The binder covers a patch of its target where two exposed strand edges run beside a group of helices. One edge lies at the very start of the chain and the other much later. The helices offer greasy side chains ringed by charged ones, so the patch asks for backbone pairing, nonpolar contact and well-placed charge all at once. The target is a putative epimerase/isomerase from Klebsiella pneumoniae, and the sequence may be one domain of it.

Target sequence: MIIDFGNPERARFAGRGALAPRLNDKDWQRMMEHIIALSTLAWQEYGVRAVIHPHAGGSIEFADEIERLANDIPHDVAGLCLDTGHLYYAGMDPLDWLDRYYHRLDYLHFKDVDPQVYQRAIHEGIDFFTACAEGVMCPLGSGAIDYPAIKDFLARRGYQGWITIEQERDPRHAAGSLQAVTESLRYLRDVGF

The binder is a minibinder with one helix and a small sheet. Its helix lies over the target's helical segment from R30 to Y46. Its second strand pairs with the target's first strand, I2 to G6, and its third strand pairs with the stretch from G161 to R169.

Starting design, the first reference: KRLSREEARDFVEKIIEIVDFFDDDDSDVEINFEYDDDGYPRIIHIKFNAPDKNVYDYIPIRV

Predicted structure:
Amino acid sequence: MIIDFGNPERARFAGRGALAPRLNDKDWQRMMEHIIALSTLAWQEYGVRAVIHPHAGGSIEFADEIERLANDIPHDVAGLCLDTGHLYYAGMDPLDWLDRYYHRLDYLHFKDVDPQVYQRAIHEGIDFFTACAEGVMCPLGSGAIDYPAIKDFLARRGYQGWITIEQERDPRHAAGSLQAVTESLRYLRDVGF
Amino acid sequence: KRLSREEARDFVEKIIEIVDFFDDDDSDVEINFEYDDDGYPRIIHIKFNAPDKNVYDYIPIRV
């Protein structure tokens, strides 16, 4: 079970950690209570593992928010689903953060980020959805993320789990994301995944 | 563990009960399933207040 916390007030601040408004302690605690209740139901009644997915433009996005989540929620309650694209977008090195939280890394999402679209989005304050429509999330291997290094890291650590290749699609464009995600799989196979 | 369709439905109903208990007002909750090749639920994705209208394509791989 993957859990995302969106926030309408955060979308325009995506990737801009210094400017993005944080939840107050009451709203943060309420979010933690949702995680505990949903994760406990999933595991105890259905044997389903819950993972929290930090997301660009969400209430859990930046380094300080991921650290706070990890301090407030024990690993036996919920794990992490770390997304390489969202980590990069939030200004983190994906490899460093996969290493830092490897002990509770239960699931992976793979995305890639076009560094030219990203830098313009951060500099001009472009919201995450507009940046996605402009192609900020690109096929794996065409962006800034070092997947050969991630492959070597996961092999060294002995990661034995699932990885989801994810590609955003603007519904107004002709088909492209299915072809893009298929090309991303070929790229990962060529890397040695 | 694979959930049956009945188990997945029961799980969704209990998720909604928890969400309704915590949410005082019109919170937007989206629940989506990803299925394996045999048509069984593999992933349950819960999104609170998802502002994004994009469509996503997914390929799961195991290493």

No protein described here has been made or tested; the structures and the effects on binding are all computed. Each mutant is built on the reference, meaning the best design so far, and replaces it only if predicted to bind better.

The first mutant carries K14L, D24Y and R62K. On the binder's helix, K14 lies over L41 and Y46 of the target and forms a salt bridge with E45. D24, in the loop after the helix, only grazes R30, and R62, near the end of the third strand, covers W162. The combination is predicted to be very harmful, and the reference stays. L14 still covers L41 and Y46, Y24 gains a hydrogen bond to H34, and K62 stays on W162. A likely factor is that leucine, being nonpolar, has nothing to offer the charge on E45.

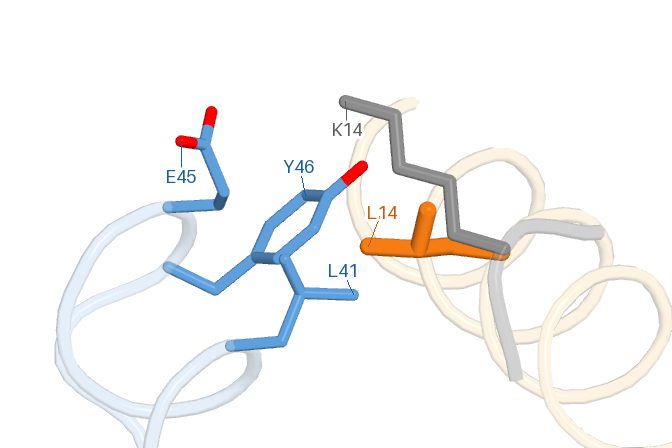
Close-up of K14L, with the old side chain in gray, the new one in orange and target residues L41, E45 and Y46 in blue. Here and below, any dashes link polar atoms that lie close in one sampled model; only those that persist from model to model count as bonds in the text.

Next come F22K, D24Y and I59F. F22, at the end of the helix, rests on E33, H34 and A37, and its backbone hydrogen-bonds to R30. I59, in the third strand, nestles against I165, V181 and L185 while its backbone pairs with I165. Predicted affinity is much lower, so the reference is unchanged. K22 keeps only H34, and F59 keeps its backbone pairing but touches only V181 with its side chain. Trading an aromatic side chain for a charged one at position 22 probably costs nonpolar contact, though the mutations are not separated.

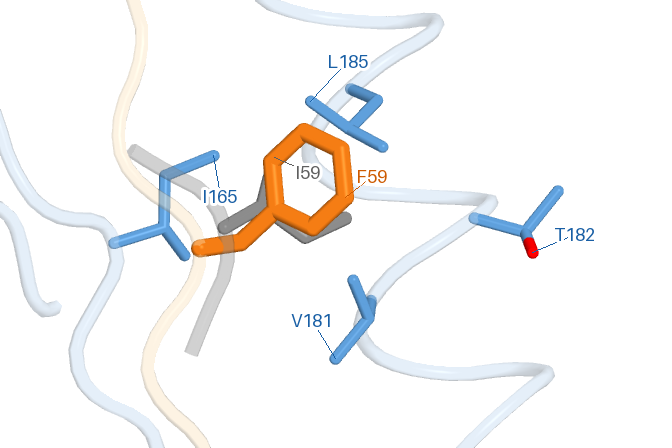
Close-up of I59F beside target residues I165, V181, T182 and L185.

The following mutant combines F48Y, N54Q, D57E and V63K. F48, in the second strand, covers I3, F5, H34 and L38. N54 sits loosely near F129 in a loop. D57 has a salt bridge with R169, hydrogen bonds at S177 and L178, and contact with both of those residues. V63, at the chain's end, touches Y159 and I163 and pairs with G161. Together the mutations are predicted to weaken binding, and the reference stands. Y48 keeps its neighbors and adds a hydrogen bond to H34, and Q54 settles on F129. E57, however, loses S177 and L178, and K63 loses the pairing with G161. The longer glutamate may simply fit the D57 pocket less well.

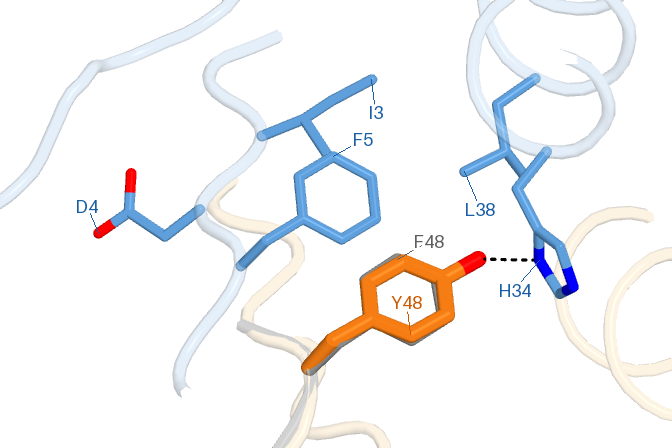
Close-up of F48Y among target residues I3, D4, F5, H34 and L38.

I43L, I46L, K53A and P60W are tried together. I43 and I46 are in the second strand, the first touching I2 and Y107, the second touching M1 and pairing with I2 and D4. K53 hovers near F129 and P171, and P60 sits on W162. This set is expected to hurt, and the reference is kept. L43 loses Y107, L46 exchanges M1 for L38, A53 touches nothing steadily, and W60 remains on W162. Leucine is as greasy as isoleucine, so the contacts offer no clear culprit.

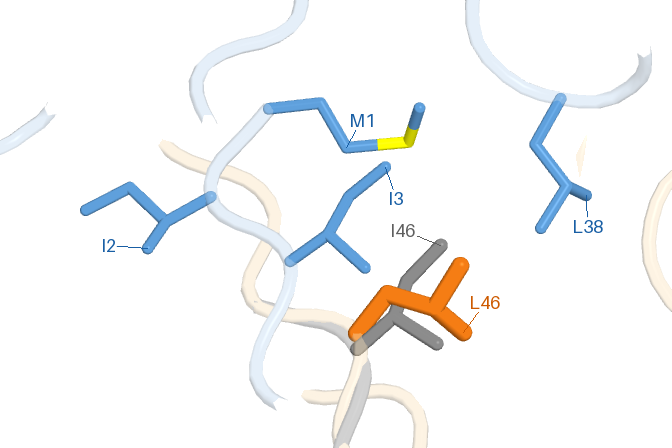
Close-up of I46L near target residues M1, I2, I3 and L38.

Another mutant has F11V, I61F and V63S. F11 is a broad helix contact, reaching M1, L41, A42, Y46 and V48, with a backbone hydrogen bond to Y46. I61 lies on I163 and pairs with it, and V63 is the terminal contact described above. Predicted affinity falls sharply, leaving the reference in place. F61 gains a wide set of greasy neighbors, including L185, L188 and F193, but V11 reaches only Y46 and S63 makes just glancing contact. Valine is probably too small to cover what phenylalanine does, and the additions at F61 do not make up the difference.

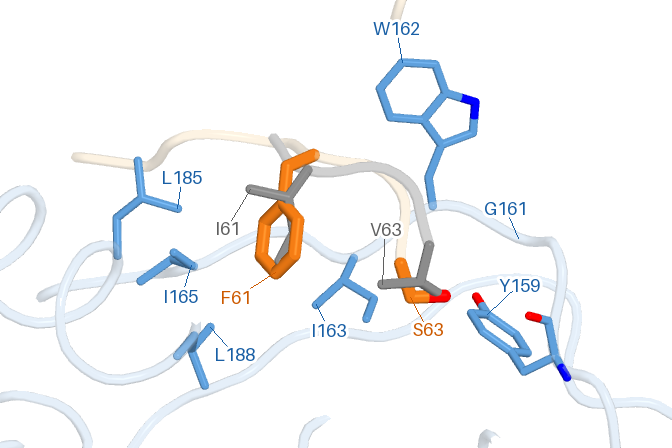
Close-up of I61F and V63S with target residues Y159, G161, W162, I163, I165, L185 and L188.

Here the mutations are K1R, K14R, R42Y and I61Y. K1 merely brushes Y46, K14 has its salt bridge with E45, R42 hydrogen-bonds to Y107 from the second strand, and I61 rests on I163. The mutant is predicted to be strongly harmful, and the reference does not move. R1 now hydrogen-bonds to the backbone of Y46, and R14 preserves the salt bridge. Y42 finds no steady partner, while Y61 leaves the side chain of I163 for L185 and F193. Losing the polar partner of Y107 may contribute, but nothing here isolates it.

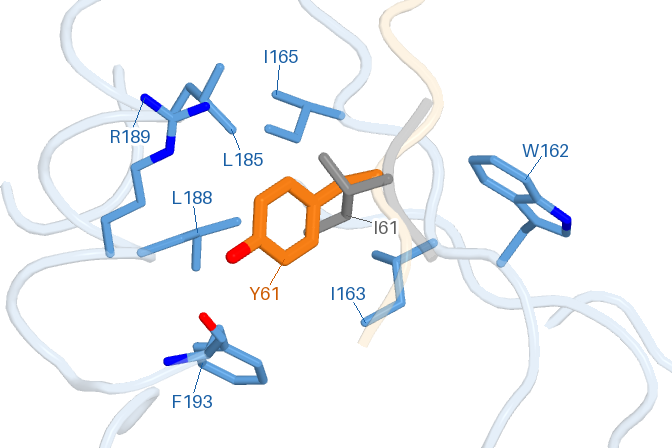
Close-up of I61Y among target residues W162, I163, I165, L185, L188, R189 and F193.

D10F, R42V and D57S follow. D10, on the helix, hydrogen-bonds to Y46; R42 does the same with Y107; D57 holds R169, S177 and L178. The trio is predicted to weaken binding greatly, so the reference remains. F10 only skims Y46 and V42 touches nothing steadily. S57 keeps hydrogen bonds to S177 and L178 but gives up the salt bridge and its side-chain contact with L178. Phenylalanine and valine have no side-chain group for hydrogen bonding, which probably explains part of the loss.

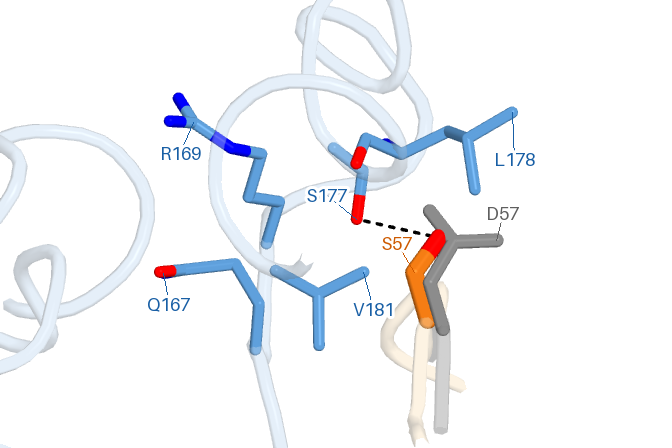
Close-up of D57S beside target residues Q167, R169, S177, L178 and V181.

K1R returns, now with F48I and Y56R. K1 brushes Y46, F48 covers I3, F5, H34 and L38, and Y56, in the third strand, lies over E166 and E168. This mutant is predicted to strengthen binding and becomes the reference. R1 changes little. I48 touches fewer residues, keeping F5, H34 and the backbone pairing with D4 and G6. R56 stays over both glutamates and forms a salt bridge with E166. Placing positive charge beside negative charge is a plausible source of the gain, though the three mutations arrive together.

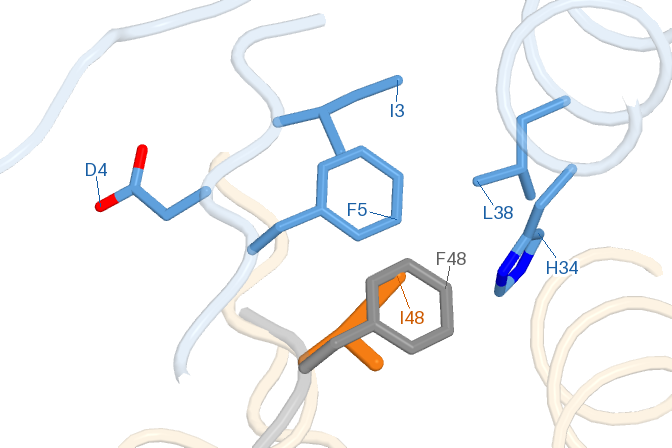
Close-up of F48I near target residues I3, D4, F5, H34 and L38.

On this new reference, the next mutant has R1E, E7Y, D10S and R56A. R1 and E7 each lie only lightly near Y46, D10 hydrogen-bonds to Y46, and R56 has the salt bridge with E166. Predicted affinity is far lower, and the reference holds. Y7 settles on Y46 and S10 keeps the hydrogen bond, while E1 drifts to the edge of G47. A56 still touches E166 and E168 but has no charge to pair with them, a likely part of the damage.

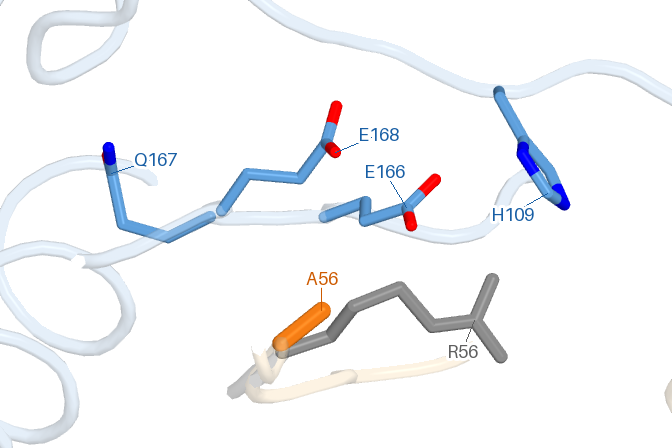
Close-up of R56A with target residues H109, E166, Q167 and E168.

D24Y, I43T, I46S and D57S make up another mutant. In the reference D24 has a salt bridge with R30, I43 touches I2 and Y107, I46 touches M1, and D57 holds R169 while lying against S177, L178 and V181. The mutations are predicted to be severely harmful together, and the reference is retained. Y24 rests on F5, R30 and H34 without the salt bridge. T43 loses Y107, S46 loses M1, and S57 loses R169 and L178. Putting small polar side chains where isoleucines had greasy contact probably contributes.

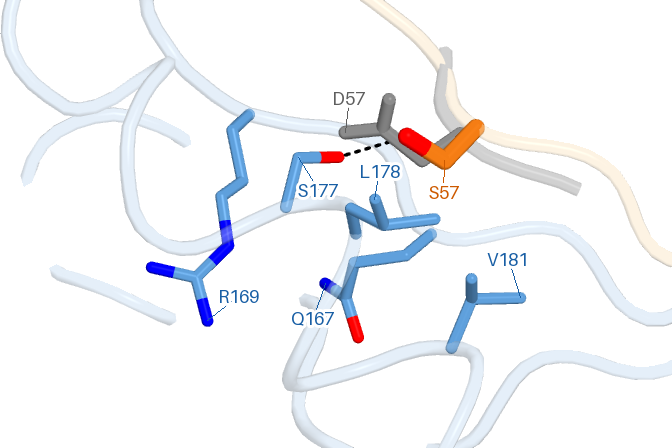
Close-up of D57S, again with target residues Q167, R169, S177, L178 and V181.

The next set is K14E, V19T, N54F and Y58K. K14 touches L41 and Y46 and pairs with E45; V19, farther along the helix, touches H34; N54 lies on F129 and R169 and hydrogen-bonds to E168; Y58, in the third strand, sits on T164. The combination is expected to help, and it takes over as the reference. E14 gives up the salt bridge but hydrogen-bonds to Y46, T19 adds a hydrogen bond to H34, F54 lies against F129 and C132, and K58 forms a salt bridge with E166. The new opposite-charge pair at E166 is an attractive explanation, but the gain belongs to the set.

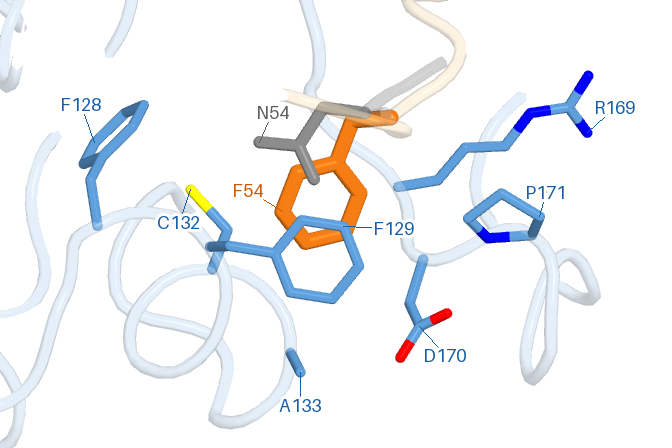
Close-up of N54F among target residues F128, F129, C132, A133, R169, D170 and P171.

I46V, V55P and R62K are then introduced. I46 touches M1 and pairs with I2 and D4, V55 lies on R169 and P171 and pairs with R169, and R62 covers W162. Taken together they are predicted to be harmless, with affinity about the same, so the reference is not replaced. V46 and K62 preserve the contacts of the residues they replace, and P55 loses only P171. Each mutation keeps the general character of the side chain, nonpolar or positive, which fits the flat result.

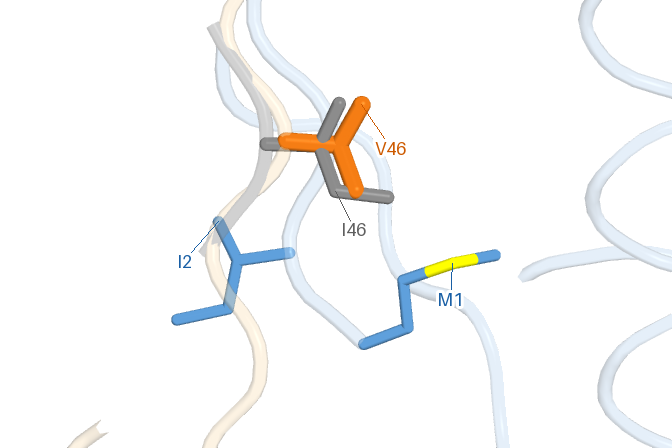
Close-up of I46V beside target residues M1 and I2.

L3I, I48L and D57G come next. L3, in the opening loop, covers Y46 and V48; I48 lies on F5 and H34; D57 pairs with R169 and touches L178 and V181. Binding is predicted to weaken dramatically, and the reference persists. I3 has only a loose hold on its neighbors, whereas L48 shows the same contacts as I48. G57 loses the salt bridge along with L178 and V181. Glycine has no side chain to fill that space, which is a reasonable suspect.

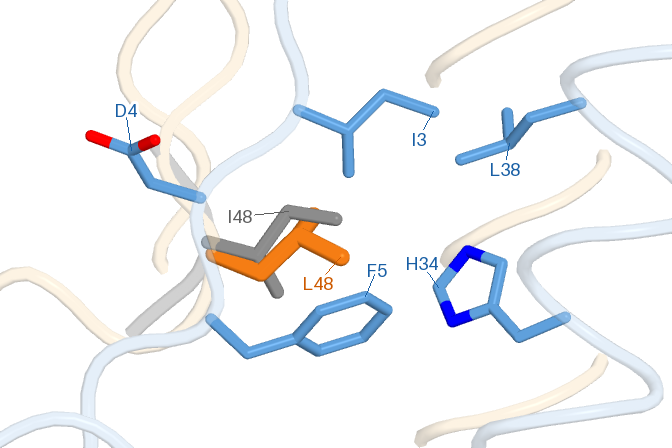
Close-up of I48L with target residues I3, D4, F5, H34 and L38.

The mutant with D24E, I46V and I61N alters the salt bridge to R30, the contact with M1 and the contact with I163. It is predicted to be very damaging, and the reference survives. E24 still pairs with R30, and V46 keeps M1. N61 loses both I163 and the backbone pairing there. Since I46V also appears in the harmless set, suspicion falls more on the polar asparagine in a greasy spot, though D24E is not ruled out.

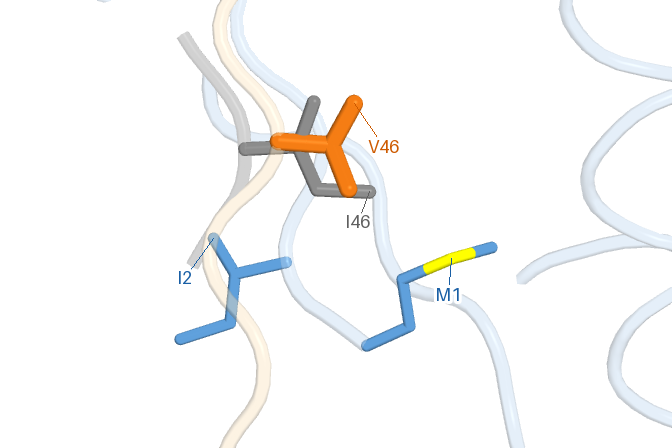
Close-up of I46V near target residues M1 and I2, here in the mutant that also has D24E and I61N.

I43F, D52F and D57N are tested together. I43 touches I2 and Y107, D52 is a loop residue just grazing F129, and D57 has its salt bridge with R169 and its contacts with L178 and V181. Predicted affinity is essentially unchanged, so the reference carries on. F43 adds W162, and F52 rests on A11 and F129. N57 loses the salt bridge but gains a hydrogen bond to S177 and keeps L178 and V181. The added aromatic contact may offset the lost charge pair.

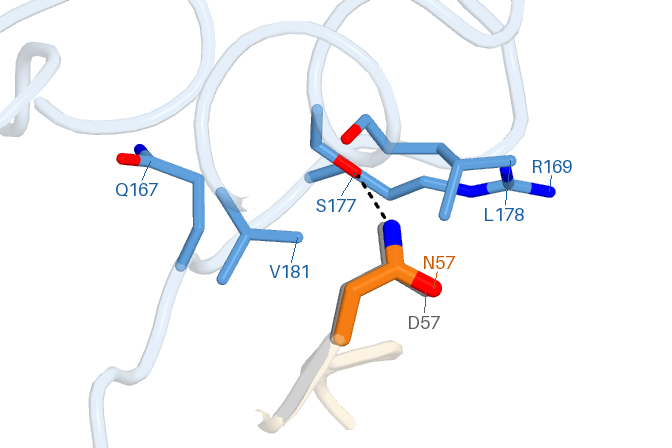
Close-up of D57N among target residues Q167, R169, S177, L178 and V181.

Now E14W, H45I and F54E. E14 touches L41 and hydrogen-bonds to Y46, H45 in the second strand touches I2 and D4 with a hydrogen bond to D4, and F54 lies on F129 and C132. The outcome is predicted to be harmful by a wide margin, and the reference is kept. W14 retains only L41, I45 loses D4, and E54 loses its greasy neighbors and ends up near E168. Two negative charges close together should repel, a probable contributor.

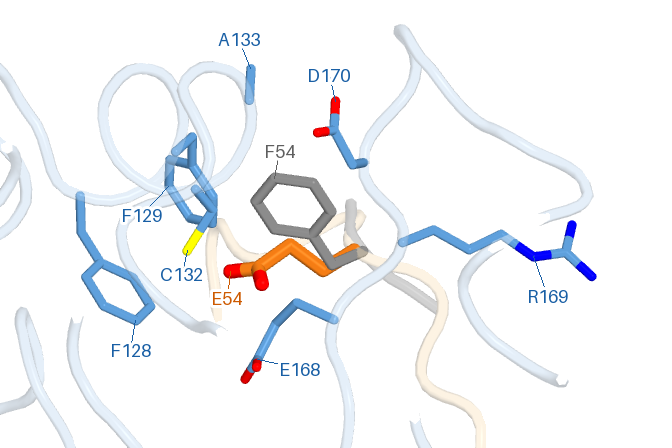
Close-up of F54E near target residues F128, F129, C132, A133, E168, R169 and D170.

F21L, N49I, R62M and V63N form the following mutant. F21 hydrogen-bonds to R30 through its backbone, N49 skirts G6, N7 and P8, R62 covers W162, and V63 touches Y159 and I163 while pairing with G161. Predicted affinity drops heavily, and the reference stays put. I49 gains P8, but L21, M62 and N63 all lack steady contact. Polar asparagine is a poor match for the nonpolar contact valine makes with I163, which may be one cause among several.

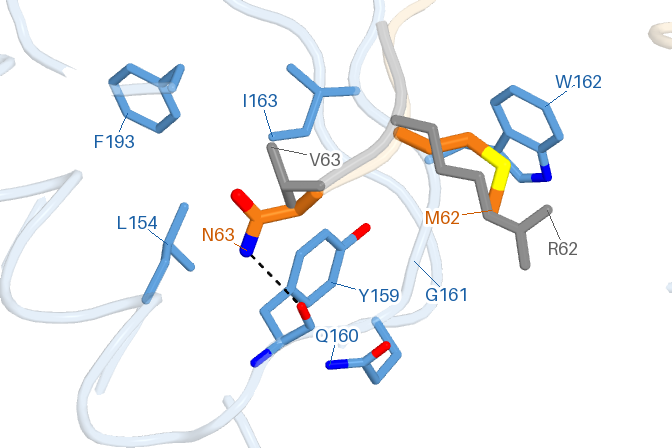
Close-up of V63N and R62M with target residues L154, Y159, Q160, G161, W162, I163 and F193.

The last mutant combines R1Y, F21R, D24Q and I44F. R1 hydrogen-bonds to the backbone of E45 and Y46, F21 and D24 both engage R30, and I44 pairs with I2 through its backbone. It is predicted to hurt binding badly, and the reference is not displaced. Y1 moves to G47 and V48, and F44 keeps its pairing while adding M1, but R21 and Q24 have no steady contact. Uncharged glutamine cannot form the salt bridge aspartate has with R30, a likely share of the cost.

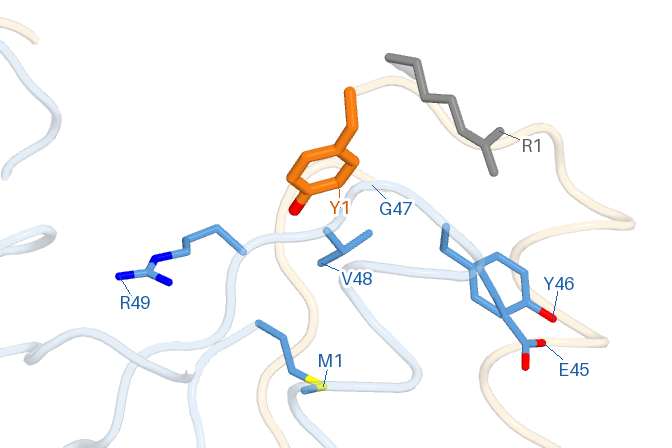
Close-up of R1Y beside target residues M1, E45, Y46, G47, V48 and R49.

The best design overall is therefore the reference formed by K14E, V19T, N54F and Y58K on top of K1R, F48I and Y56R. It is predicted to bind better than the starting design.

Best design: RRLSREEARDFVEEIIEITDFFDDDDSDVEINFEYDDDGYPRIIHIKINAPDKFVRDKIPIRV

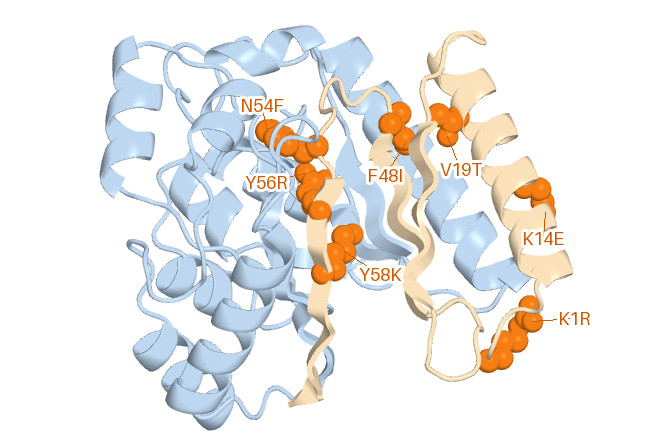
The whole final complex, with the target in pale blue, the binder in pale orange, and the side chains that differ from the starting design as orange spheres.

What the predictions favor is a binder that pairs with both strand edges and fills the greasy ground between them. On the helix, keep large nonpolar side chains at F11, I15, I18 and F22, facing the target's A37, L38, L41 and Y46. At position 14, a polar residue that can bond with Y46 or E45 looks preferable to leucine or tryptophan, although arginine also sits in a losing set. Keep D24 opposite R30, since every replacement there falls in a harmful combination.

In the second strand, position 46 wants a nonpolar side chain that reaches M1, and valine serves about as well as isoleucine. Position 43 accepts phenylalanine, while threonine appears only in a harmful set. Isoleucine at 48 belongs to a favorable set, but its separate value is unproven.

In the third strand, positive residues at 56 and 58 suit the target's E166 and E168. Keep isoleucine at 59 and 61 and valine at 63, where every substitute tried comes with a loss. Position 57 needs a side chain that keeps touching L178: asparagine is tolerated alongside its companions, while serine, glycine and glutamate lose that contact and appear only in weaker mutants. An aromatic at 54 suits F129 and C132, and lysine can stand in for arginine at 62. Avoid negative charge near E168 and small or polar side chains on the greasy contacts. Because the mutations came in groups, these are leanings to test one at a time.